Biochemist: The surface this nanobody covers on bacterial NH(3)-dependent NAD(+) synthetase combines helices and loops, with hydrophobic side chains among charged ones.

The target is MRDRAREAGARGGVFGLSGGLDSALVLALAKKAYGRECLALIMPCHSLQEDVDDALDLARLFDCPYRVVDLGPAYDALLASFRDAGVPRVSESSLAEANLKPRLRMATWYYYASLMNYLVVGCSNRDELYVGYTTKHGDSGVDIMPLANLTKAEVKRMAAFLGVPERIVERVPSAGLWKGQTDEEEMGITYRDLDSYLLGQPVSDEAREKIERRHRNSEHKRRMPPVPDKF

The starting nanobody is QVQLQESGGGLVQPGGSLRLSCAASGRASSIQTVSWFRQAPGKEREFVAVAFLILNLTFYADSVQGRFTVSRDDAKNTVYLQMNSLKPEDTAVYYCAILVRLSPGVFETYWGQGTQVTVSS

Structural biologist: All structures and binding changes here are computed predictions, not laboratory measurements. Numbering runs sequentially along each chain, without an antibody scheme. Each variant is built on and compared with the best design so far, the baseline.

Biochemist: In CDR3, Leu99 rests on target Met145 and Ala148, and Phe107 on the target loop from Val142 to Met145. What does Leu99→His/Phe107→Asn do?

Structural biologist: Predicted binding is greatly reduced, and no reliable binding arrangement emerges. Losing two hydrophobic contacts together is the likely cause.

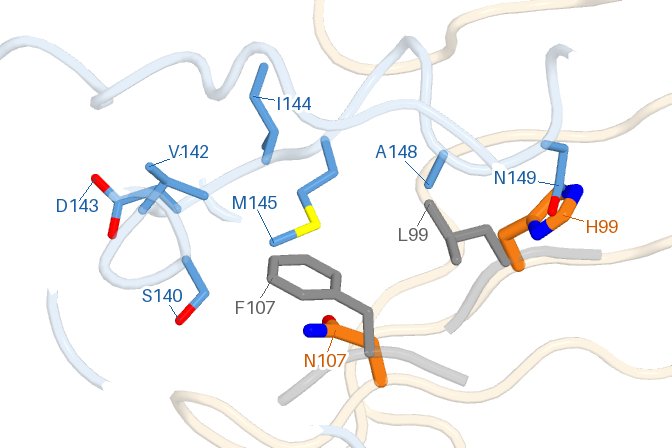
Leu99→His/Phe107→Asn overlaid on the baseline pose near target Val142 to Met145 and Ala148, with old side chains gray, new ones orange and target residues blue. Only one of the repeated predictions is pictured each time, with dashes for its possible hydrogen bonds; a bond that most other predictions lack is treated as absent in the text.

Biochemist: And Leu99→Asn/Leu102→Pro, where Leu102 touches target Met224?

Structural biologist: The pair is predicted to impair binding. Asn99 keeps Ala148 but loses Met145, and Pro102 makes no lasting contact. Either loss of packing could be responsible.

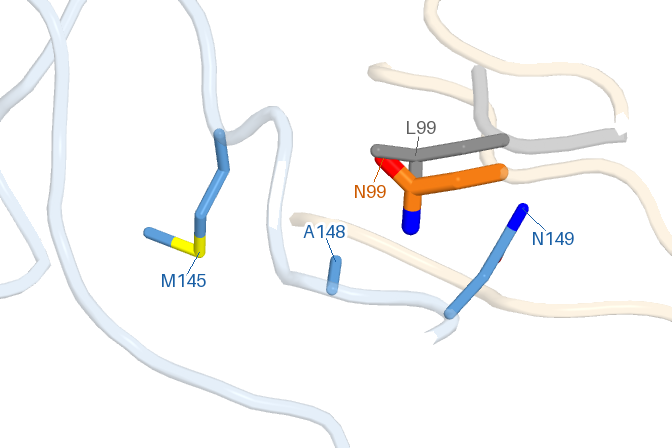
Leu99→Asn beside target Met145, Ala148 and Asn149.

Biochemist: What about Leu99→Lys/Gly105→Tyr? The glycine only grazes target Ser140 and Val142.

Structural biologist: Predicted binding is sharply reduced. Lys99 forms a salt bridge with target Glu154 but sits near the target's positive Arg126, while Tyr105 reaches target Leu129, Met145 and Arg222. The nanobody shifts, and its Gln32 loses its backbone hydrogen bonds to the target, so the new contacts may come at the expense of the original fit.

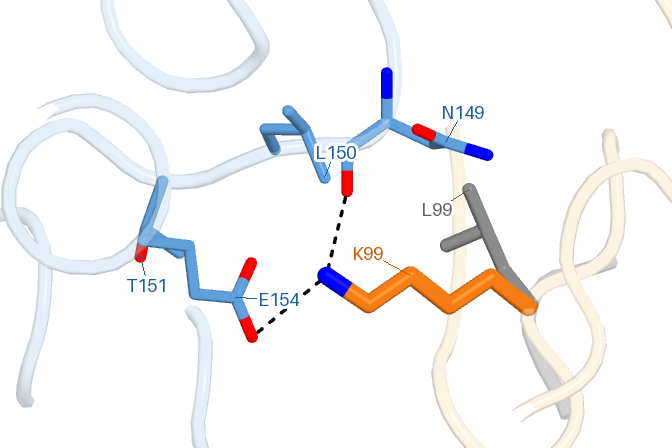
Leu99→Lys near target Asn149 and Glu154, with the baseline overlaid on the new pose.

Biochemist: Phe59 in CDR2 spans target Leu29, Lys32, Met158, Phe161 and Leu162. How does Phe59→Leu/Gly105→Asn fare?

Structural biologist: It is predicted to impair binding. Leu59 retains only Lys32 and Leu162, and Asn105 hardly engages. Leucine may be too small to cover this helical patch.

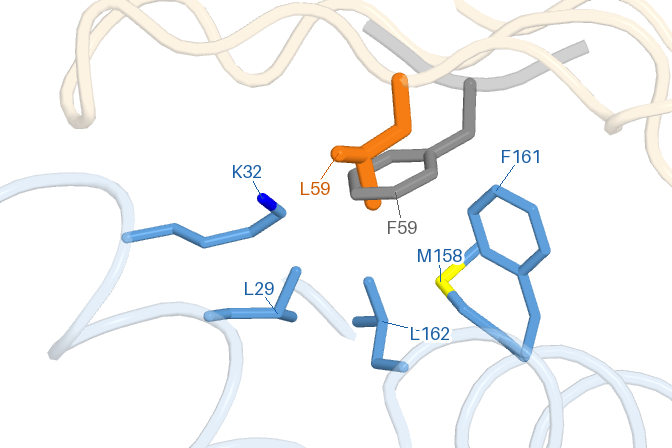
Phe59→Leu among target Leu29, Lys32, Met158, Phe161 and Leu162.

Biochemist: Consider Asn56→Gly/Ser103→Gly. Asn56 has no stable target contact, and Ser103 just brushes target Met224.

Structural biologist: Predicted binding is improved, making this the baseline. Gly56 only skims target Arg4 and Ala5, Gly103 still brushes Met224, and some contacts elsewhere disappear, so contacts don't explain the gain. Glycine might let the loops bend more comfortably.

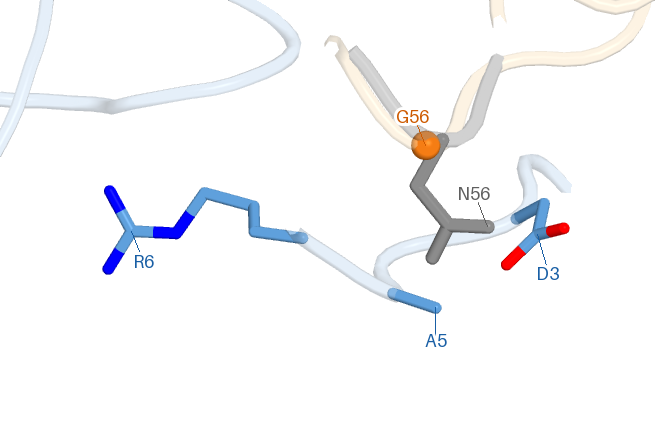
Asn56→Gly near target Asp3, Ala5 and Arg6.

Biochemist: What does Phe107→Tyr do alone, against that Val142 to Met145 target loop?

Structural biologist: It is predicted to impair binding severely. Tyr107 hydrogen-bonds to the backbone of Val142 and Asp143 but packs only against Met145, and binder Arg101 loses its salt bridge to Asp143. Accommodating the hydroxyl apparently costs more than its hydrogen bonds return.

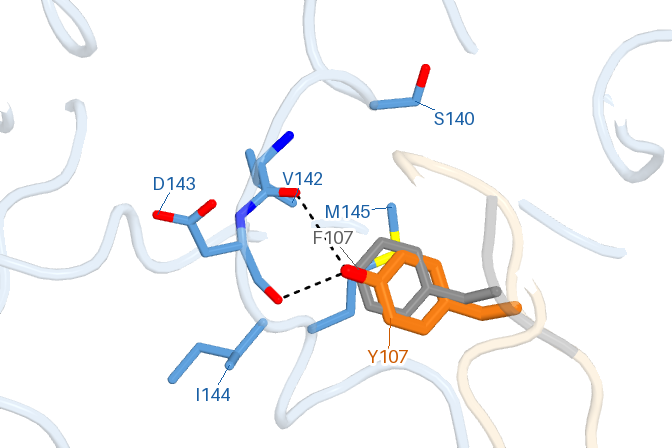
Phe107→Tyr beside target Ser140 and Val142 to Met145.

Biochemist: And Leu55→Met/Arg101→Lys? Leu55 sits among target Ala33, Tyr34, Ile144 and Pro146, while Arg101 pairs with Asp143.

Structural biologist: Predicted binding is improved, and both substitutions join the baseline. Met55 keeps those neighbours and adds target Leu29 and Ala30, while Lys101 preserves the salt bridge. The longer, flexible methionine plausibly fills the pocket better, though neither substitution is tested alone.

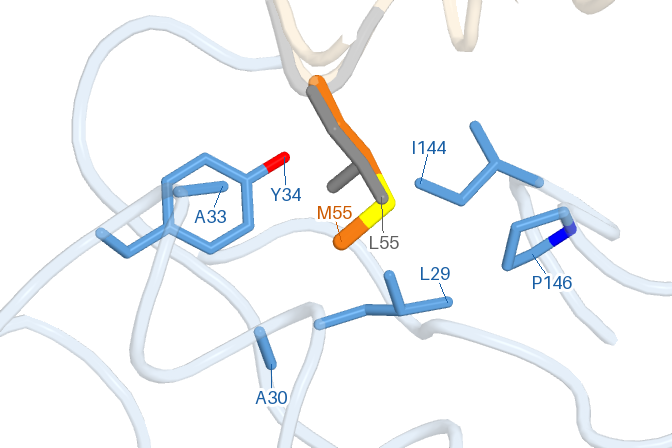
Leu55→Met among target Leu29, Ala30, Ala33, Tyr34, Ile144 and Pro146.

Biochemist: Binder Leu57 lies against target Leu29, Lys32 and Ala33. What happens with Leu57→Ile/Phe107→Tyr?

Structural biologist: Predicted binding is greatly reduced. Ile57 keeps the same partners, whereas Tyr107 again trades packing for a backbone hydrogen bond, and binder Gln32 loses its own hydrogen bonds. Given its effect alone, tyrosine is the likelier cause.

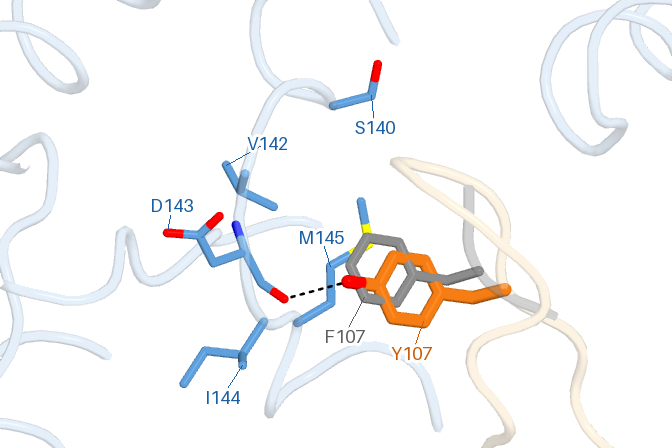
Phe107→Tyr with target Ser140 and Val142 to Met145.

Biochemist: In CDR1, Gln32 hydrogen-bonds to the backbone of target Asp143 and Met145 and touches Ile144. Binder Ala97 scarcely reaches target Asn149. What of Gln32→Leu/Ala97→Asn?

Structural biologist: This variant is predicted to impair binding. Leu32 keeps Ile144, but its side chain cannot hydrogen-bond. Asn97 bonds to Asn149 while binder Thr109 stops doing so, which probably leaves the loss of glutamine uncompensated.

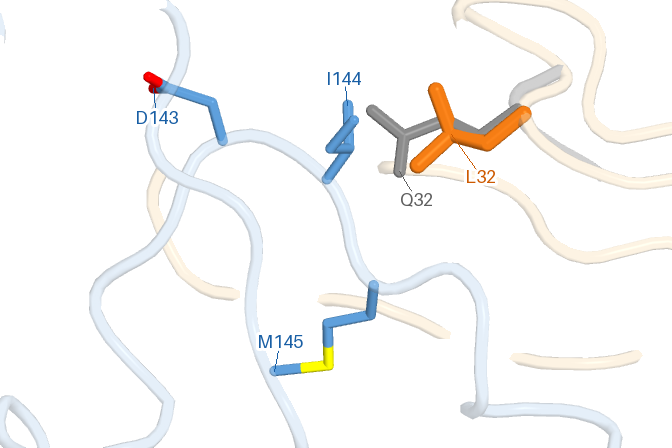
Gln32→Leu beside target Asp143, Ile144 and Met145.

Biochemist: How about Phe52→Trp, where the CDR2 ring contacts target Leu29, Pro146 and Met158?

Structural biologist: It is predicted to improve binding and is carried forward. Trp52 keeps those contacts and adds a hydrogen bond to the Pro146 backbone. Binder Phe59 gives up target Leu29 and Lys32, while framework Phe47 gains target Leu150. The indole seems to suit this site by supplying a donor while preserving its own packing.

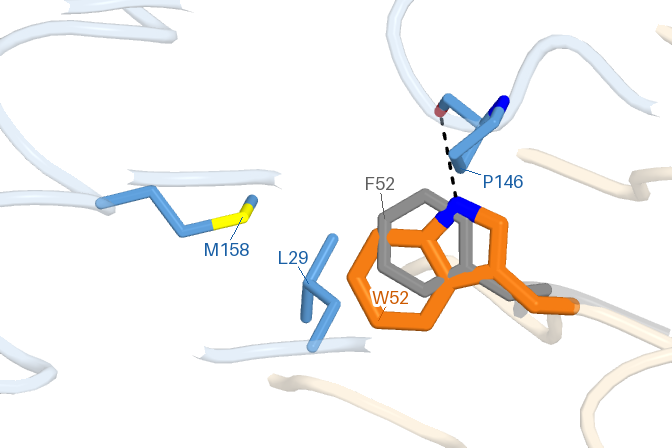
Phe52→Trp against target Leu29, Pro146 and Met158.

Biochemist: Take Val106→Glu/Glu108→Tyr. Val106 leans on target Arg223 and Met224, and Glu108 has no consistent partner.

Structural biologist: Predicted binding is essentially unchanged, so the baseline stays. Glu106 touches Arg223 without forming a salt bridge and loses Met224, while Tyr108 remains unengaged. Both positions appear tolerant.

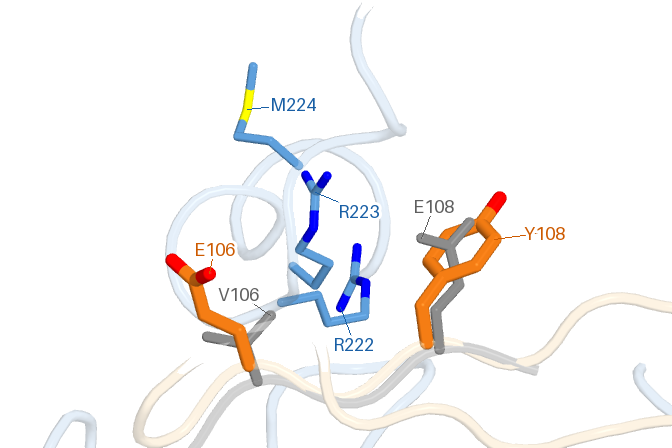
Val106→Glu/Glu108→Tyr with target Arg222, Arg223 and Met224.

Biochemist: And Ile54→Val/Thr109→Ser? Ile54 touches target Ile144, and Thr109 both packs against and hydrogen-bonds to target Asn149.

Structural biologist: That leaves predicted binding about the same, and neither is kept. Val54 still reaches Ile144 and Ser109 retains the hydrogen bond, suggesting the removed methyl groups matter little.

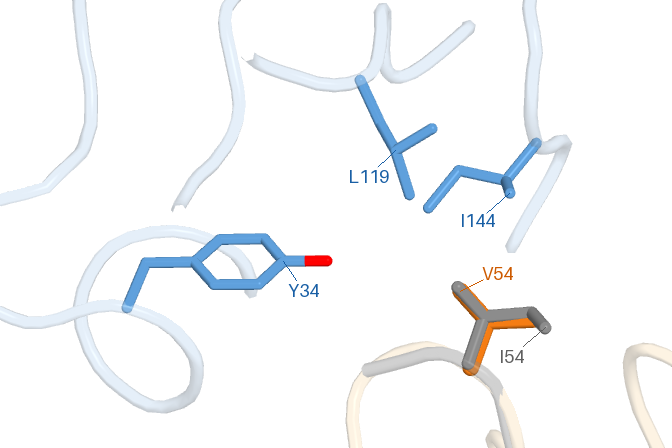
Ile54→Val near target Tyr34, Leu119 and Ile144.

Biochemist: What follows from Leu57→Gln/Gly103→Tyr, with Leu57 on the target's Leu29 helix and Gly103 just reaching target Met224?

Structural biologist: Predicted binding is reduced. Gln57 keeps target Lys32 and Ala33 but loses Leu29. Tyr103 settles on target Met224 and Pro225, while binder Pro104 and Val106 lose Met224. Either polarity at 57 or competition for Met224 could account for it.

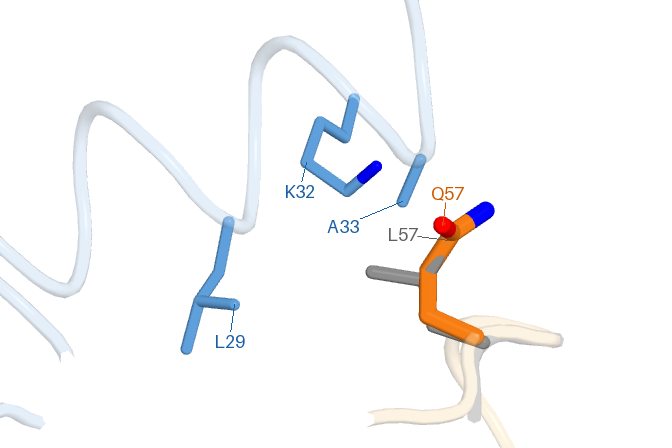
Leu57→Gln beside target Leu29, Lys32 and Ala33.

Biochemist: Then Gly56→Ile/Val106→Tyr? Gly56 now grazes target Met1 and Ala5, and Val106 still meets target Arg223 and Met224.

Structural biologist: Predicted binding is roughly unchanged, and the baseline stands. Ile56 rests on Ala5, and Tyr106 spreads across target Arg222 to Pro225. Extra contact in these regions seems to bring little.

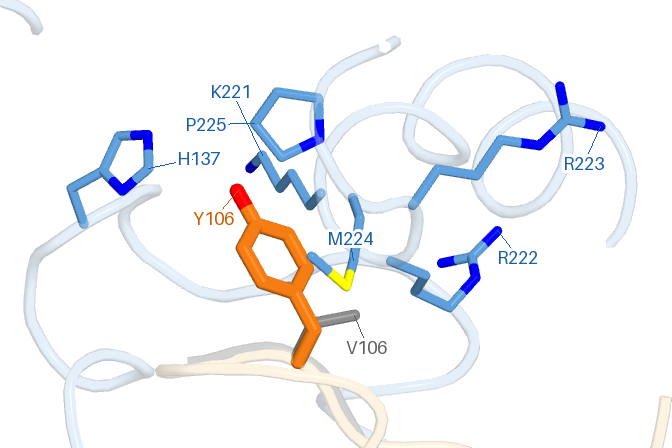
Val106→Tyr near target His137 and Lys221 to Pro225.

Biochemist: Binder Phe59 now covers target Met158, Phe161 and Leu162, and Gly105 still skims target Ser140 and Val142. What does Phe59→Ile/Gly105→Pro do?

Structural biologist: It is predicted to impair binding. Ile59 gains target Lys32 but loses Met158, as leucine did. Pro105 presses on Ser140, and binder Lys101 loses its salt bridge. The missing ring, a stiffer CDR3, or both may be responsible.

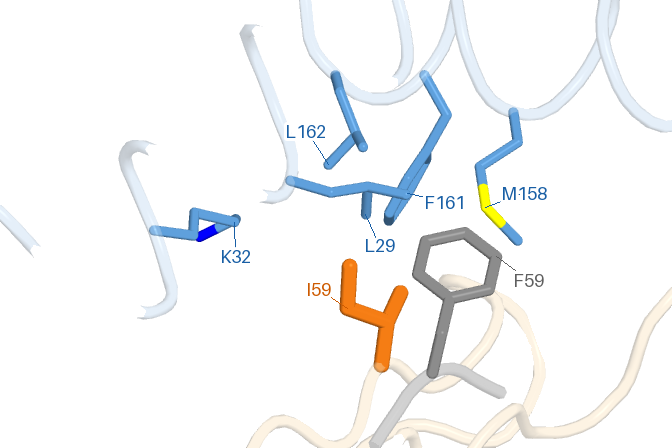
Phe59→Ile among target Leu29, Lys32, Met158, Phe161 and Leu162.

Biochemist: What about Leu99→Arg/Phe107→Tyr, replacing two side chains that share target Met145?

Structural biologist: Predicted binding is greatly reduced. The nanobody has no dependable placement, so new contacts can't be read. A long, charged side chain at a hydrophobic site plausibly adds to the trouble with tyrosine.

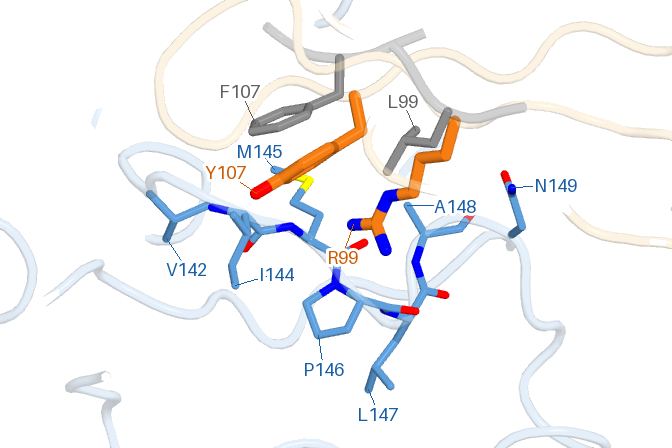
Leu99→Arg/Phe107→Tyr overlaid on the baseline pose near target Val142 and Ile144 to Asn149.

Biochemist: And Leu57→Met/Phe107→Tyr, facing the target's Leu29 helix and Val142 to Met145 loop, respectively?

Structural biologist: Predicted binding is reduced, though less drastically than in the other Tyr107 variants. Met57 keeps leucine's partners, while Tyr107 bonds to the target's Asp143 backbone and again packs only against Met145. The contacts don't explain the milder penalty.

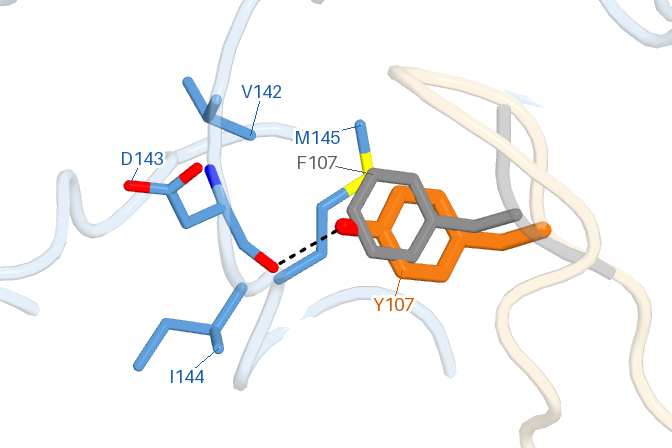
Phe107→Tyr against target Val142, Asp143, Ile144 and Met145.

Biochemist: Which design comes out best overall?

Structural biologist: The one carrying Phe52→Trp/Leu55→Met/Asn56→Gly/Arg101→Lys/Ser103→Gly. Its predicted binding is greatly improved over the start, and its interface is modelled with confidence.

Its sequence is QVQLQESGGGLVQPGGSLRLSCAASGRASSIQTVSWFRQAPGKEREFVAVAWLIMGLTFYADSVQGRFTVSRDDAKNTVYLQMNSLKPEDTAVYYCAILVKLGPGVFETYWGQGTQVTVSS

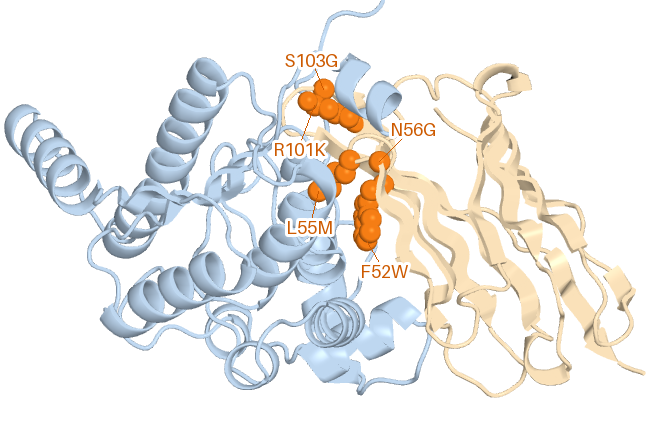
The final complex, with the target pale blue, the binder pale orange and side chains that differ from the start as orange spheres.

Biochemist: So what does this target want from a binder?

Structural biologist: The predictions favor two hydrophobic anchors. In CDR2, Trp52, Met55, Leu57 and Phe59 cover the target helices bearing Leu29 and Met158, along with nearby Pro146, whose backbone accepts tryptophan's hydrogen bond. That means aromatic rings at 52 and 59, and nonpolar chains at 55 and 57. In CDR3, Leu99 and Phe107 cover the target loop around Met145.

Around these, the favored design keeps Gln32 bonded to the target backbone, a positive charge at 101 for target Asp143, a hydroxyl at 109 for target Asn149, and glycines at 56 and 103. Binder positions 106 and 108 look permissive, and 54 accepts valine.

The predictions argue most directly against tyrosine at 107. They also disfavor polar or charged residues at 99, smaller aliphatic ones at 59 and leucine at 32, although those come only from paired substitutions. On this surface, a new hydrogen bond appears to help only when the side chain making it keeps its packing.